# Shaping a Minibinder for a Massilia GAF Domain Protein

The target is a GAF domain-containing protein from Massilia, and the sequence shown may cover just one of its domains.

Target sequence: MSLSEIIATDQLQSRPRTRTGNPDIGAMPRPVPQEGVTLREALRARCEEALLRSSAQSAGISIFDTDDLDQLTWVATAGVLAPYEGRRFPRSDSPCGLCFSYRSTQLFQRPHQYFRWMAENRVVIEEALVAPLIGQFGAFYGTIWVMSHDDPGIHFDLDDADTLADLSRGLASIIRLNNNAPDQDKRVR

Starting binder, a helical design of 67 residues: MEKLSEEELFELIKEHLLKDPKLQRRFIVQGGDNIEDFREFIGEENIEKFMEIAEPLIDFFIDEFLR

Structure prediction before any mutation:
């Protein structure tokens, strides 16, 4: 399977927009790390909101290792992939790595047929929509994503891309503050 | 440090980061946290100009990392 066979990003512009998410979720809490709320809890809440605002079967946030950009971690996951929270894998063997290379939201069809880590861990993905987490001056610290698994009727569109962009707001600040504060490191579990 | 043109400052910082791969990688990922680390190196006179060129600098180092 070649890379060009799994990249479907150009299809986003032509796909009909379906309003499959709950339009009245503006009341959903977006907790930030503070007394009583860990970083992981704050990130999971964003992933749960992604599930409610789309037809996705899983959602997650990937963060690149600061000291080793060849590795990334699924620091929060929700839905079908919740058991994989905390897993680390090669940036270059992932849809997140391509999002990094293109610095833009990417759509993939059956990425597990190309990326070996996903195949070896039996992660079957029909579609993945992967958006960049962009910090100050365009620094690229990770990705936020939604996926479908064994449902060929799920097709992500630009409304889903808009949802990921909205959910990405403020994440860089939250993650940076938690990583740089010694007392706040105790909140990441 | 004397006030530098954008081109002079870009090259100065590029040369600095090429010599320090750990700082380079942190710049790619964290961007904003690194500006204060650069203040002593480039001087107060060049901080505003650095903020104007930081995005193309990050773009350059992402491309270098991916080669």
């Amino acid at each position: 399977m070649s890379l060009s066979e799994i990249i479907a990003t150009d299809q986003l512009q032509s796909r009909p927009r379906t309003r499959t998410g709950n339009p009245d979720i503006g009341a959903m809490p977006r907790p930030v790390p503070q007394e009583g709320v860990t970083l992981r809890e704050a990130l999971r809440a964003r992933c749960e909101e992604a599930l409610l605002r789309s037809s996705a079967q899983s959602a997650g946030i990937s963060i690149f290792d600061t000291d080793d950009l060849d590795q990334l971690t699924w620091v929060a996951t929700a839905g079908v992939l919740a058991p994989y929270e905390g897993r680390r894998f090669p940036r270059s063997d992932s849809p997140c790595g391509l999002c990094f290379s293109y610095r833009s939201t990417q759509l993939f069809q059956r990425p597990h047929q190309y990326f070996r880590w996903m195949a070896e861990n039996r992660v079957v993905i029909e579609e993945a929509l992967v958006a960049p987490l962009i910090g100050q001056f365009g620094a690229f610290y990770g990705t936020i994503w939604v996926m479908s698994h064994d449902d060929p009727g799920i097709h992500f569109d630009l409304d889903d891309a808009d949802t990921l962009a909205d959910l990405s707001r403020g994440l860089a600040s939250i993650i940076r503050l938690n990583n740089n504060a010694p007392d706040q490191d105790k909140r990441v579990r | 440090m004397e006030k530098l043109s954008e081109e002079e400052l870009f090259e100065l910082i590029k040369e600095h980061l090429l010599k320090d791969p750990k700082l380079q990688r942190r710049f790619i990922v964290q961007g904003g946290d690194n500006i204060e680390d650069f203040r002593e190196f480039i001087g107060e006179e060049n901080i505003e100009k650095f903020m104007e060129i930081a995005e193309p600098l990050i773009d350059f180092f992402i491309d270098e990392f991916l080669r």

The site spans helices, strands and loops of the target. It includes aromatic and aliphatic residues (F64, L69, F100, F137, F140, Y141), polar ones (T66, S101, N179) and charged ones (D67, R103, R176).

All structures and outcomes here are computed rather than measured, so treat them as plausible but untested predictions. Each round makes one or more swaps in the binder, starting from the running best.

## Round 1: M51E

We swap a flexible, nonpolar methionine in binder helix 4 for an acid. The starting design has no reliable placement on the target, so we cannot say what M51 touches.

After M51E, the binder is predicted to lose affinity relative to the running best. The variant cannot be placed either, leaving no contacts to explain the loss, though negative charge may be unwelcome here. We drop the swap.

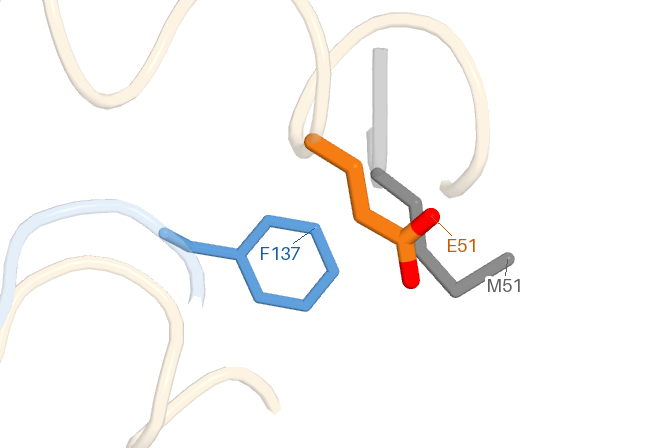
M51E is shown with target F137, with the old side chain in gray, the new one in orange and the target in blue. Throughout, dashed lines are the polar contacts of just the one model drawn; only those that persist from model to model count as bonds in the text.

## Round 2: I28V and I58H

I28V trims a carbon from a side chain in helix 2, and I58H puts a polar ring in helix 4. Neither isoleucine has a known partner in the starting design.

If the binder takes on both, its predicted engagement with the target is impaired. Its position remains uncertain. Both swaps reduce nonpolar surface, which may matter, but their effects cannot be separated. Neither is kept.

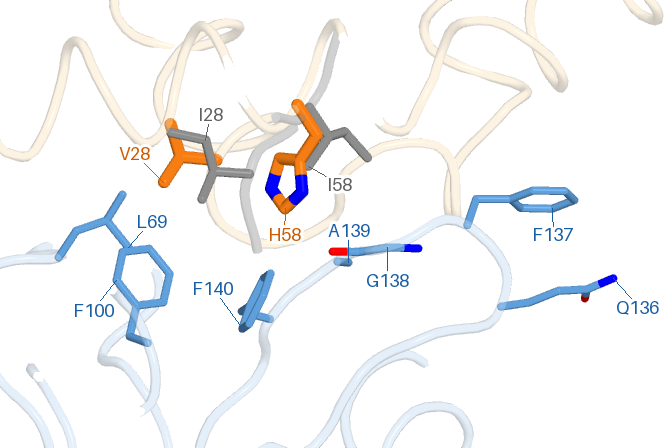
I28V and I58H are shown with target L69, F100, F137 and F140.

## Round 3: V29N

V29, in helix 2 and without assignable contacts, becomes a polar residue of similar size.

The calculation predicts that V29N weakens binding. No trustworthy complex emerges to show why, although asparagine is both less hydrophobic than valine and a poor helix former. Valine stays.

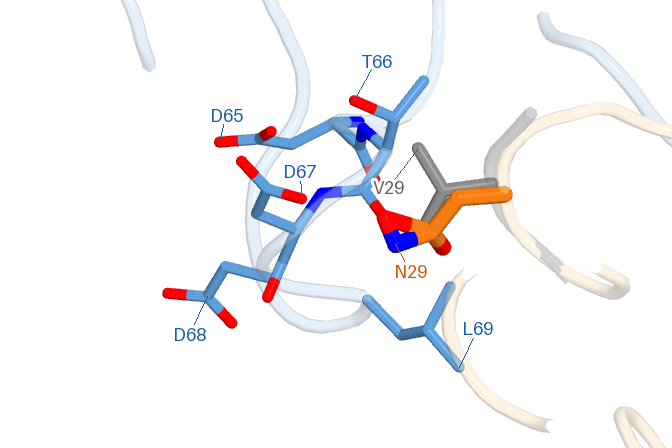
V29N is shown with target residues D65 through L69.

## Round 4: F65A and L66S

Two bulky hydrophobic residues at the end of helix 4, their partners unknown, become small ones.

Predicted affinity is diminished versus the running best. The binder still finds no definite position, so lost hydrophobic packing is only a guess at the cause. We discard the pair.

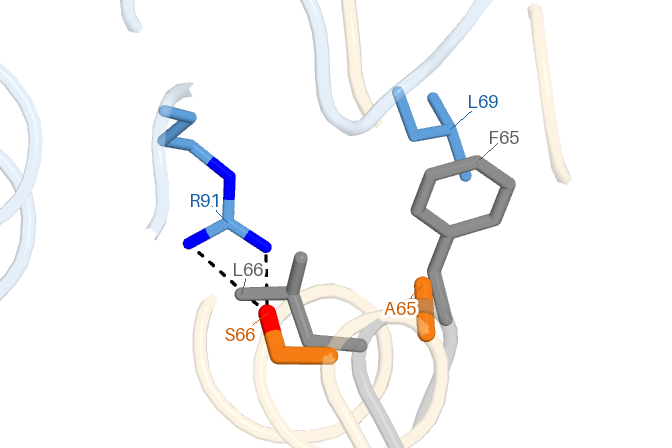
F65A and L66S are shown with target L69 and R91.

## Round 5: I58L and L66A

In helix 4, I58L moves a side-chain branch point and L66A cuts leucine back to a methyl group. We again have no contacts for the old residues.

The prediction for this pair is weaker binding than the running best. With the docking unresolved, we cannot tell whether altered shape or lost bulk is responsible. The starting design remains the running best.

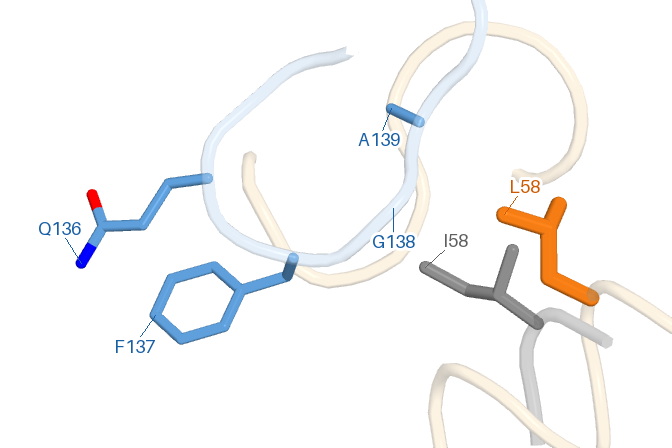
I58L is shown with target Q136, F137, G138 and A139.

## Round 6: M51Q

M51, which has no defined partner, now becomes glutamine, a neutral polar residue of similar length.

After M51Q, the binder is predicted to show a large gain in affinity over the running best. It now docks in a well-defined way, with Q51 resting against target F137.

Compare round 1. Glutamate and glutamine have nearly the same shape, yet they move the prediction in opposite directions. A reasonable inference is that a neutral amide can lie against an aromatic ring, where a carboxylate would pay heavily for shedding water. Why glutamine beats methionine is less clear. M51Q is carried forward.

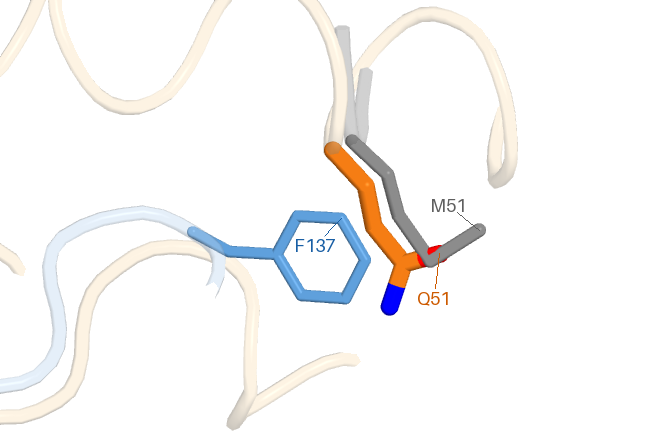
M51Q is shown with target F137.

## Round 7: D33R, E55F and L66A

Binder loop residue D33 forms a salt bridge with target R176, hydrogen-bonds to target Y141 and touches target A139. In helix 4, E55 lies against target G138, and L66 against target S101.

With these three swaps, engagement is expected to be severely impaired. The defined docking disappears. D33R is a natural suspect, since it sets a positive charge beside an arginine, but the other swaps may contribute. All three are dropped.

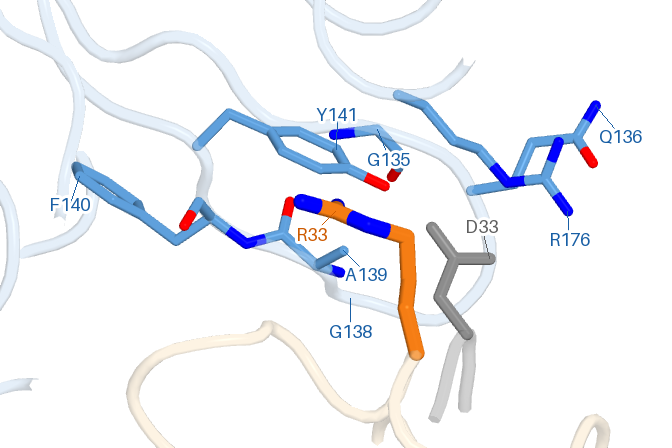
D33R is shown with target A139, Y141 and R176.

## Round 8: R26K and F65A

R26 in helix 2 leans on target L69, and lysine keeps its charge on a smaller group. F65 has no lasting contact with the target.

The pair is predicted to strengthen binding. K26 only grazes target L69, and A65 has no steady partner, so the notable changes lie elsewhere. Target R103 gains a salt bridge with binder E55 and packing from binder I58 and I62. Meanwhile, D33 loses its salt bridge to target R176, and I62 leaves target F100.

Helix 4 may be settling more favorably against target R103, though we cannot credit either swap alone. Both join the running best.

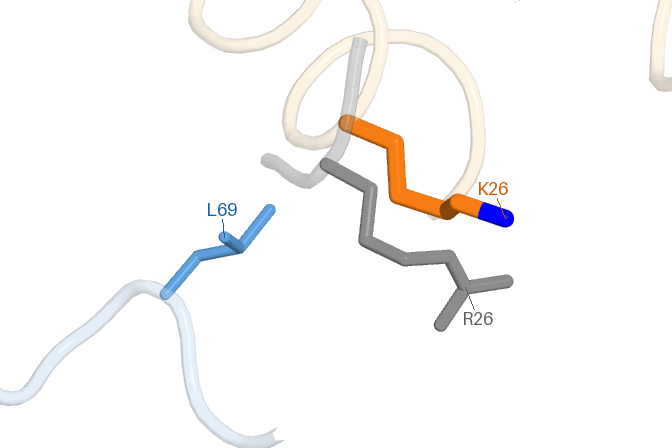
R26K is shown with target L69.

## Round 9: L12F, L66S and R67K

L66 now touches target Y102. Neither L12 in helix 1 nor the terminal R67 contacts the target consistently.

Modelled affinity is diminished versus the running best. S66 touches and hydrogen-bonds to target S101, while F12 and K67 find no steady partners. The binder also shifts. Its R25 and I28 meet target L69, and I28 takes over from V29 a backbone hydrogen bond with target F140. V29 leaves target F100, and binder G32 loses its backbone bond with target F137.

These mixed changes offer no single explanation, but notice that a new hydrogen bond does not guarantee a better design. We keep none of the swaps.

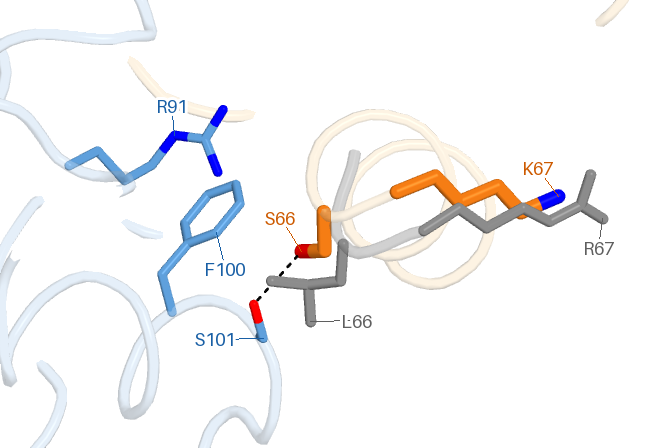
L66S and R67K are shown with target R91, F100 and S101.

## Round 10: Q51I and I62W

Q51 rests on target F137, and I62 on target R103. The swaps introduce a branched hydrocarbon and a large indole ring, respectively.

The computed verdict is much weaker binding than the running best, and the binder can no longer be placed reliably. Tryptophan may crowd the interface, or isoleucine may fit target F137 less well than the longer, unbranched glutamine. Both are rejected.

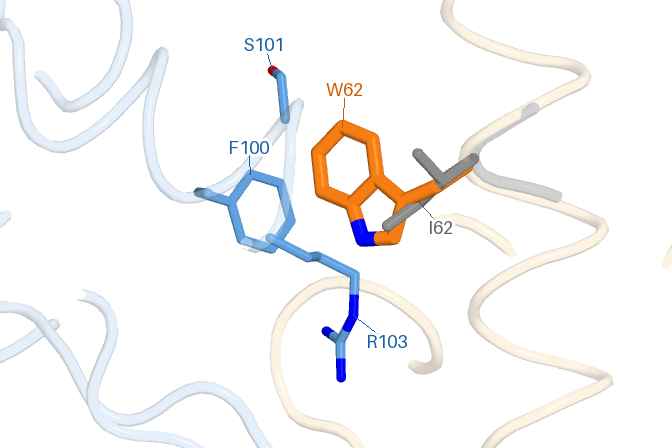
I62W is shown with target F100, S101 and R103.

## Round 11: K26G and Q51E

K26, which just brushes target L69, loses its side chain. Q51, against target F137, gains a negative charge.

After these swaps, the binder is predicted to suffer a large loss in affinity, and it has no settled position. This agrees with round 1, where glutamate alone at position 51 is unfavorable, although glycine could also loosen helix 2. The running best keeps K26 and Q51.

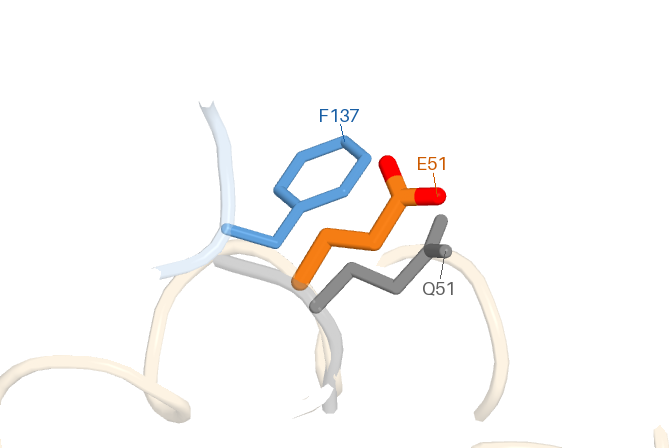
Q51E is shown with target F137.

## Round 12: G32L and D59S

Loop residue G32 shares a backbone hydrogen bond with target F137. D59 in helix 4 makes only glancing contact with target R103.

If the binder takes on both swaps, its predicted engagement is enhanced. L32 packs against target F137, and S59 hydrogen-bonds to target R103, with the backbone also taking part. The binder shifts, bringing its R25 against target D67 and L69 and into a hydrogen bond with the backbone of target T66. Binder V29 gives up target L69 and F100, along with its backbone bond to target F140.

Leucine plausibly helps cover the aromatic ring, and a well-placed serine may serve arginine better than an acid that hardly reaches it. Their shares are unknown, and both are carried forward.

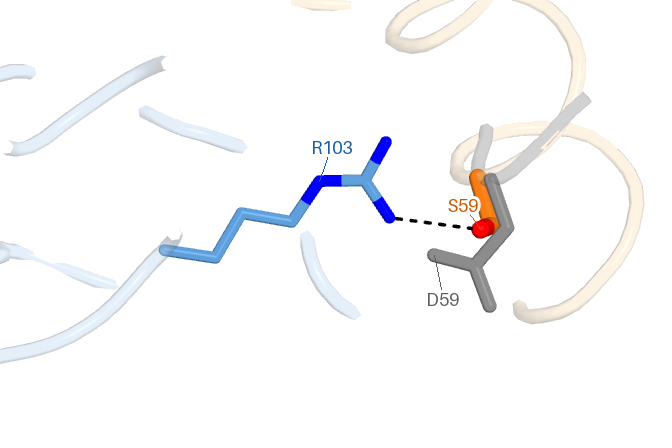
D59S is shown with target R103.

## Round 13: Q30M, L32E and D63Y

Q30 in helix 2 sits against target T66 and N179, and L32 against target F137. D63 in helix 4 forms a salt bridge with target R103.

The calculation predicts that this trio greatly weakens binding, and no dependable complex remains. Likely causes include a charge beside the aromatic ring and removal of the salt bridge, while the part played by Q30M is unknown. We drop all three.

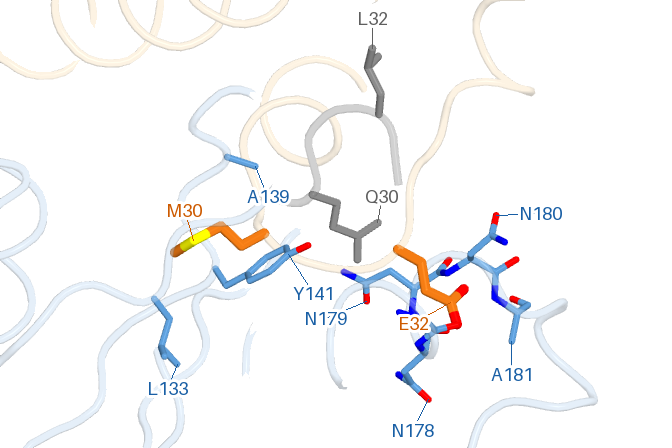
Q30M and L32E are shown with target A139, Y141, N179 and N180.

## Round 14: D33T and I58F

D33 now hydrogen-bonds to target Y141 and N179 and touches target R176. I58 lies across target F137, G138 and A139.

Predicted affinity falls far below that of the running best, and the docking becomes uncertain. Threonine may fail to reproduce the hydrogen bonds of aspartate, as may arginine in round 7. Phenylalanine could also be too bulky so near the target backbone. Neither swap is kept.

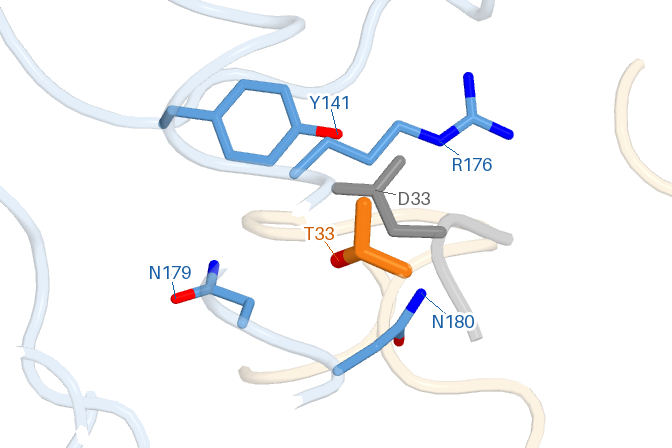
D33T is shown with target Y141, R176, N179 and N180.

## Round 15: K22H and N34Q

K22 in helix 2 lightly touches target T66 and D67. Loop residue N34 skims target N179 and N180.

The prediction is sharply weakened binding relative to the running best, with no clear placement on the target. Such light contacts do not explain so large a loss, which might instead reflect a change in the binder's own shape. We discard both swaps.

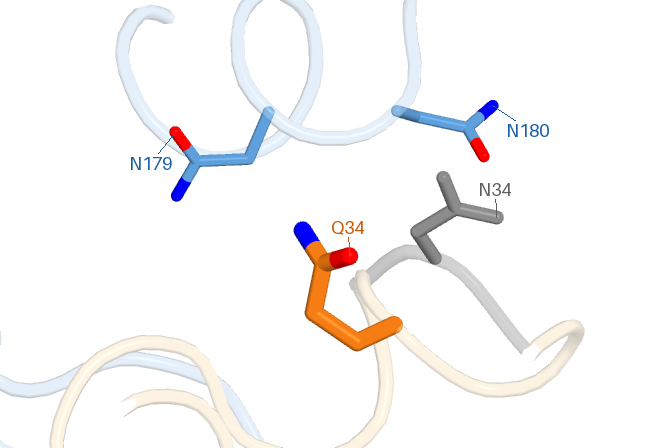
N34Q is shown with target N179 and N180.

## Round 16: E40P, E55S and F60Y

E55 now rests against target F137. E40 in helix 3 and F60 in helix 4 have no persistent target partners.

After these swaps, the binder is predicted to gain affinity over the running best. S55 still touches target F137, P40 and Y60 make no steady contact, and binder R25 loses its hydrogen bond to the backbone of target T66.

The contacts do not account for the gain. Removing an acid beside target F137 would fit earlier rounds, but the other swaps could act through the fold. All three are kept.

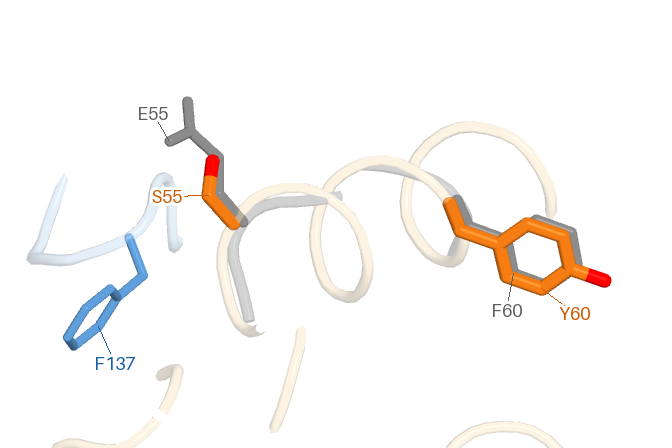
E55S and F60Y are shown with target F137.

## What this target wants from a binder

The overall best is the round 16 design, predicted to bind far better than the start. It carries R26K, G32L, E40P, M51Q, E55S, D59S, F60Y and F65A.

Final sequence: MEKLSEEELFELIKEHLLKDPKLQRKFIVQGLDNIEDFRPFIGEENIEKFQEIASPLISYFIDEALR

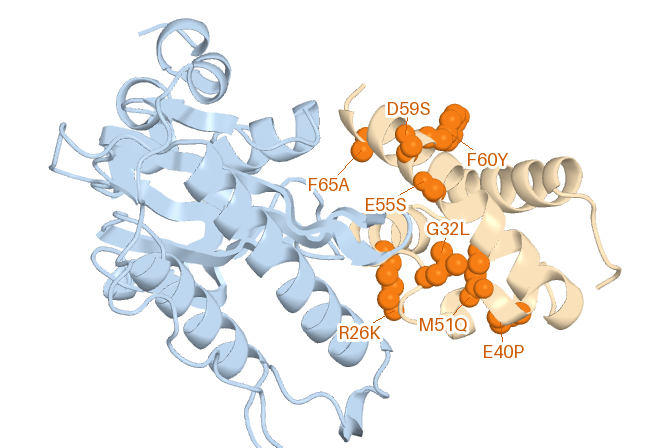
The final complex shows the target in pale blue and the binder in pale orange, with side chains that differ from the start as orange spheres.

The predictions favor uncharged side chains around target F137, supplied by binder L32, Q51, A54, S55 and I58. Glutamine at 51 has the firmest support, as the only gain from a lone swap.

At target R103, they favor a hydrogen-bonding partner and an acid, binder S59 and D63. Aliphatic packing lies alongside, with binder I62 on target F100 and R103, and binder L66 on target F100 and S101.

In helix 2, the favored design keeps hydrophobic I28 against target L69 and F100, with a backbone bond to target F140, and V29 against target F64 and T66. Longer polar residues flank them: binder R25 reaches target D67 and L69, and binder Q30 meets target T66 and N179. In the following loop, a short hydrogen-bond acceptor, binder D33, engages target Y141 and N179.

The predictions argue against glutamate at binder position 51 and asparagine at 29. More tentatively, because these swaps come in groups, they disfavor an acid at 32, aromatic rings at 58 or 62, shrinking L66, and replacing D33, D63 or the peripheral pair K22 and N34.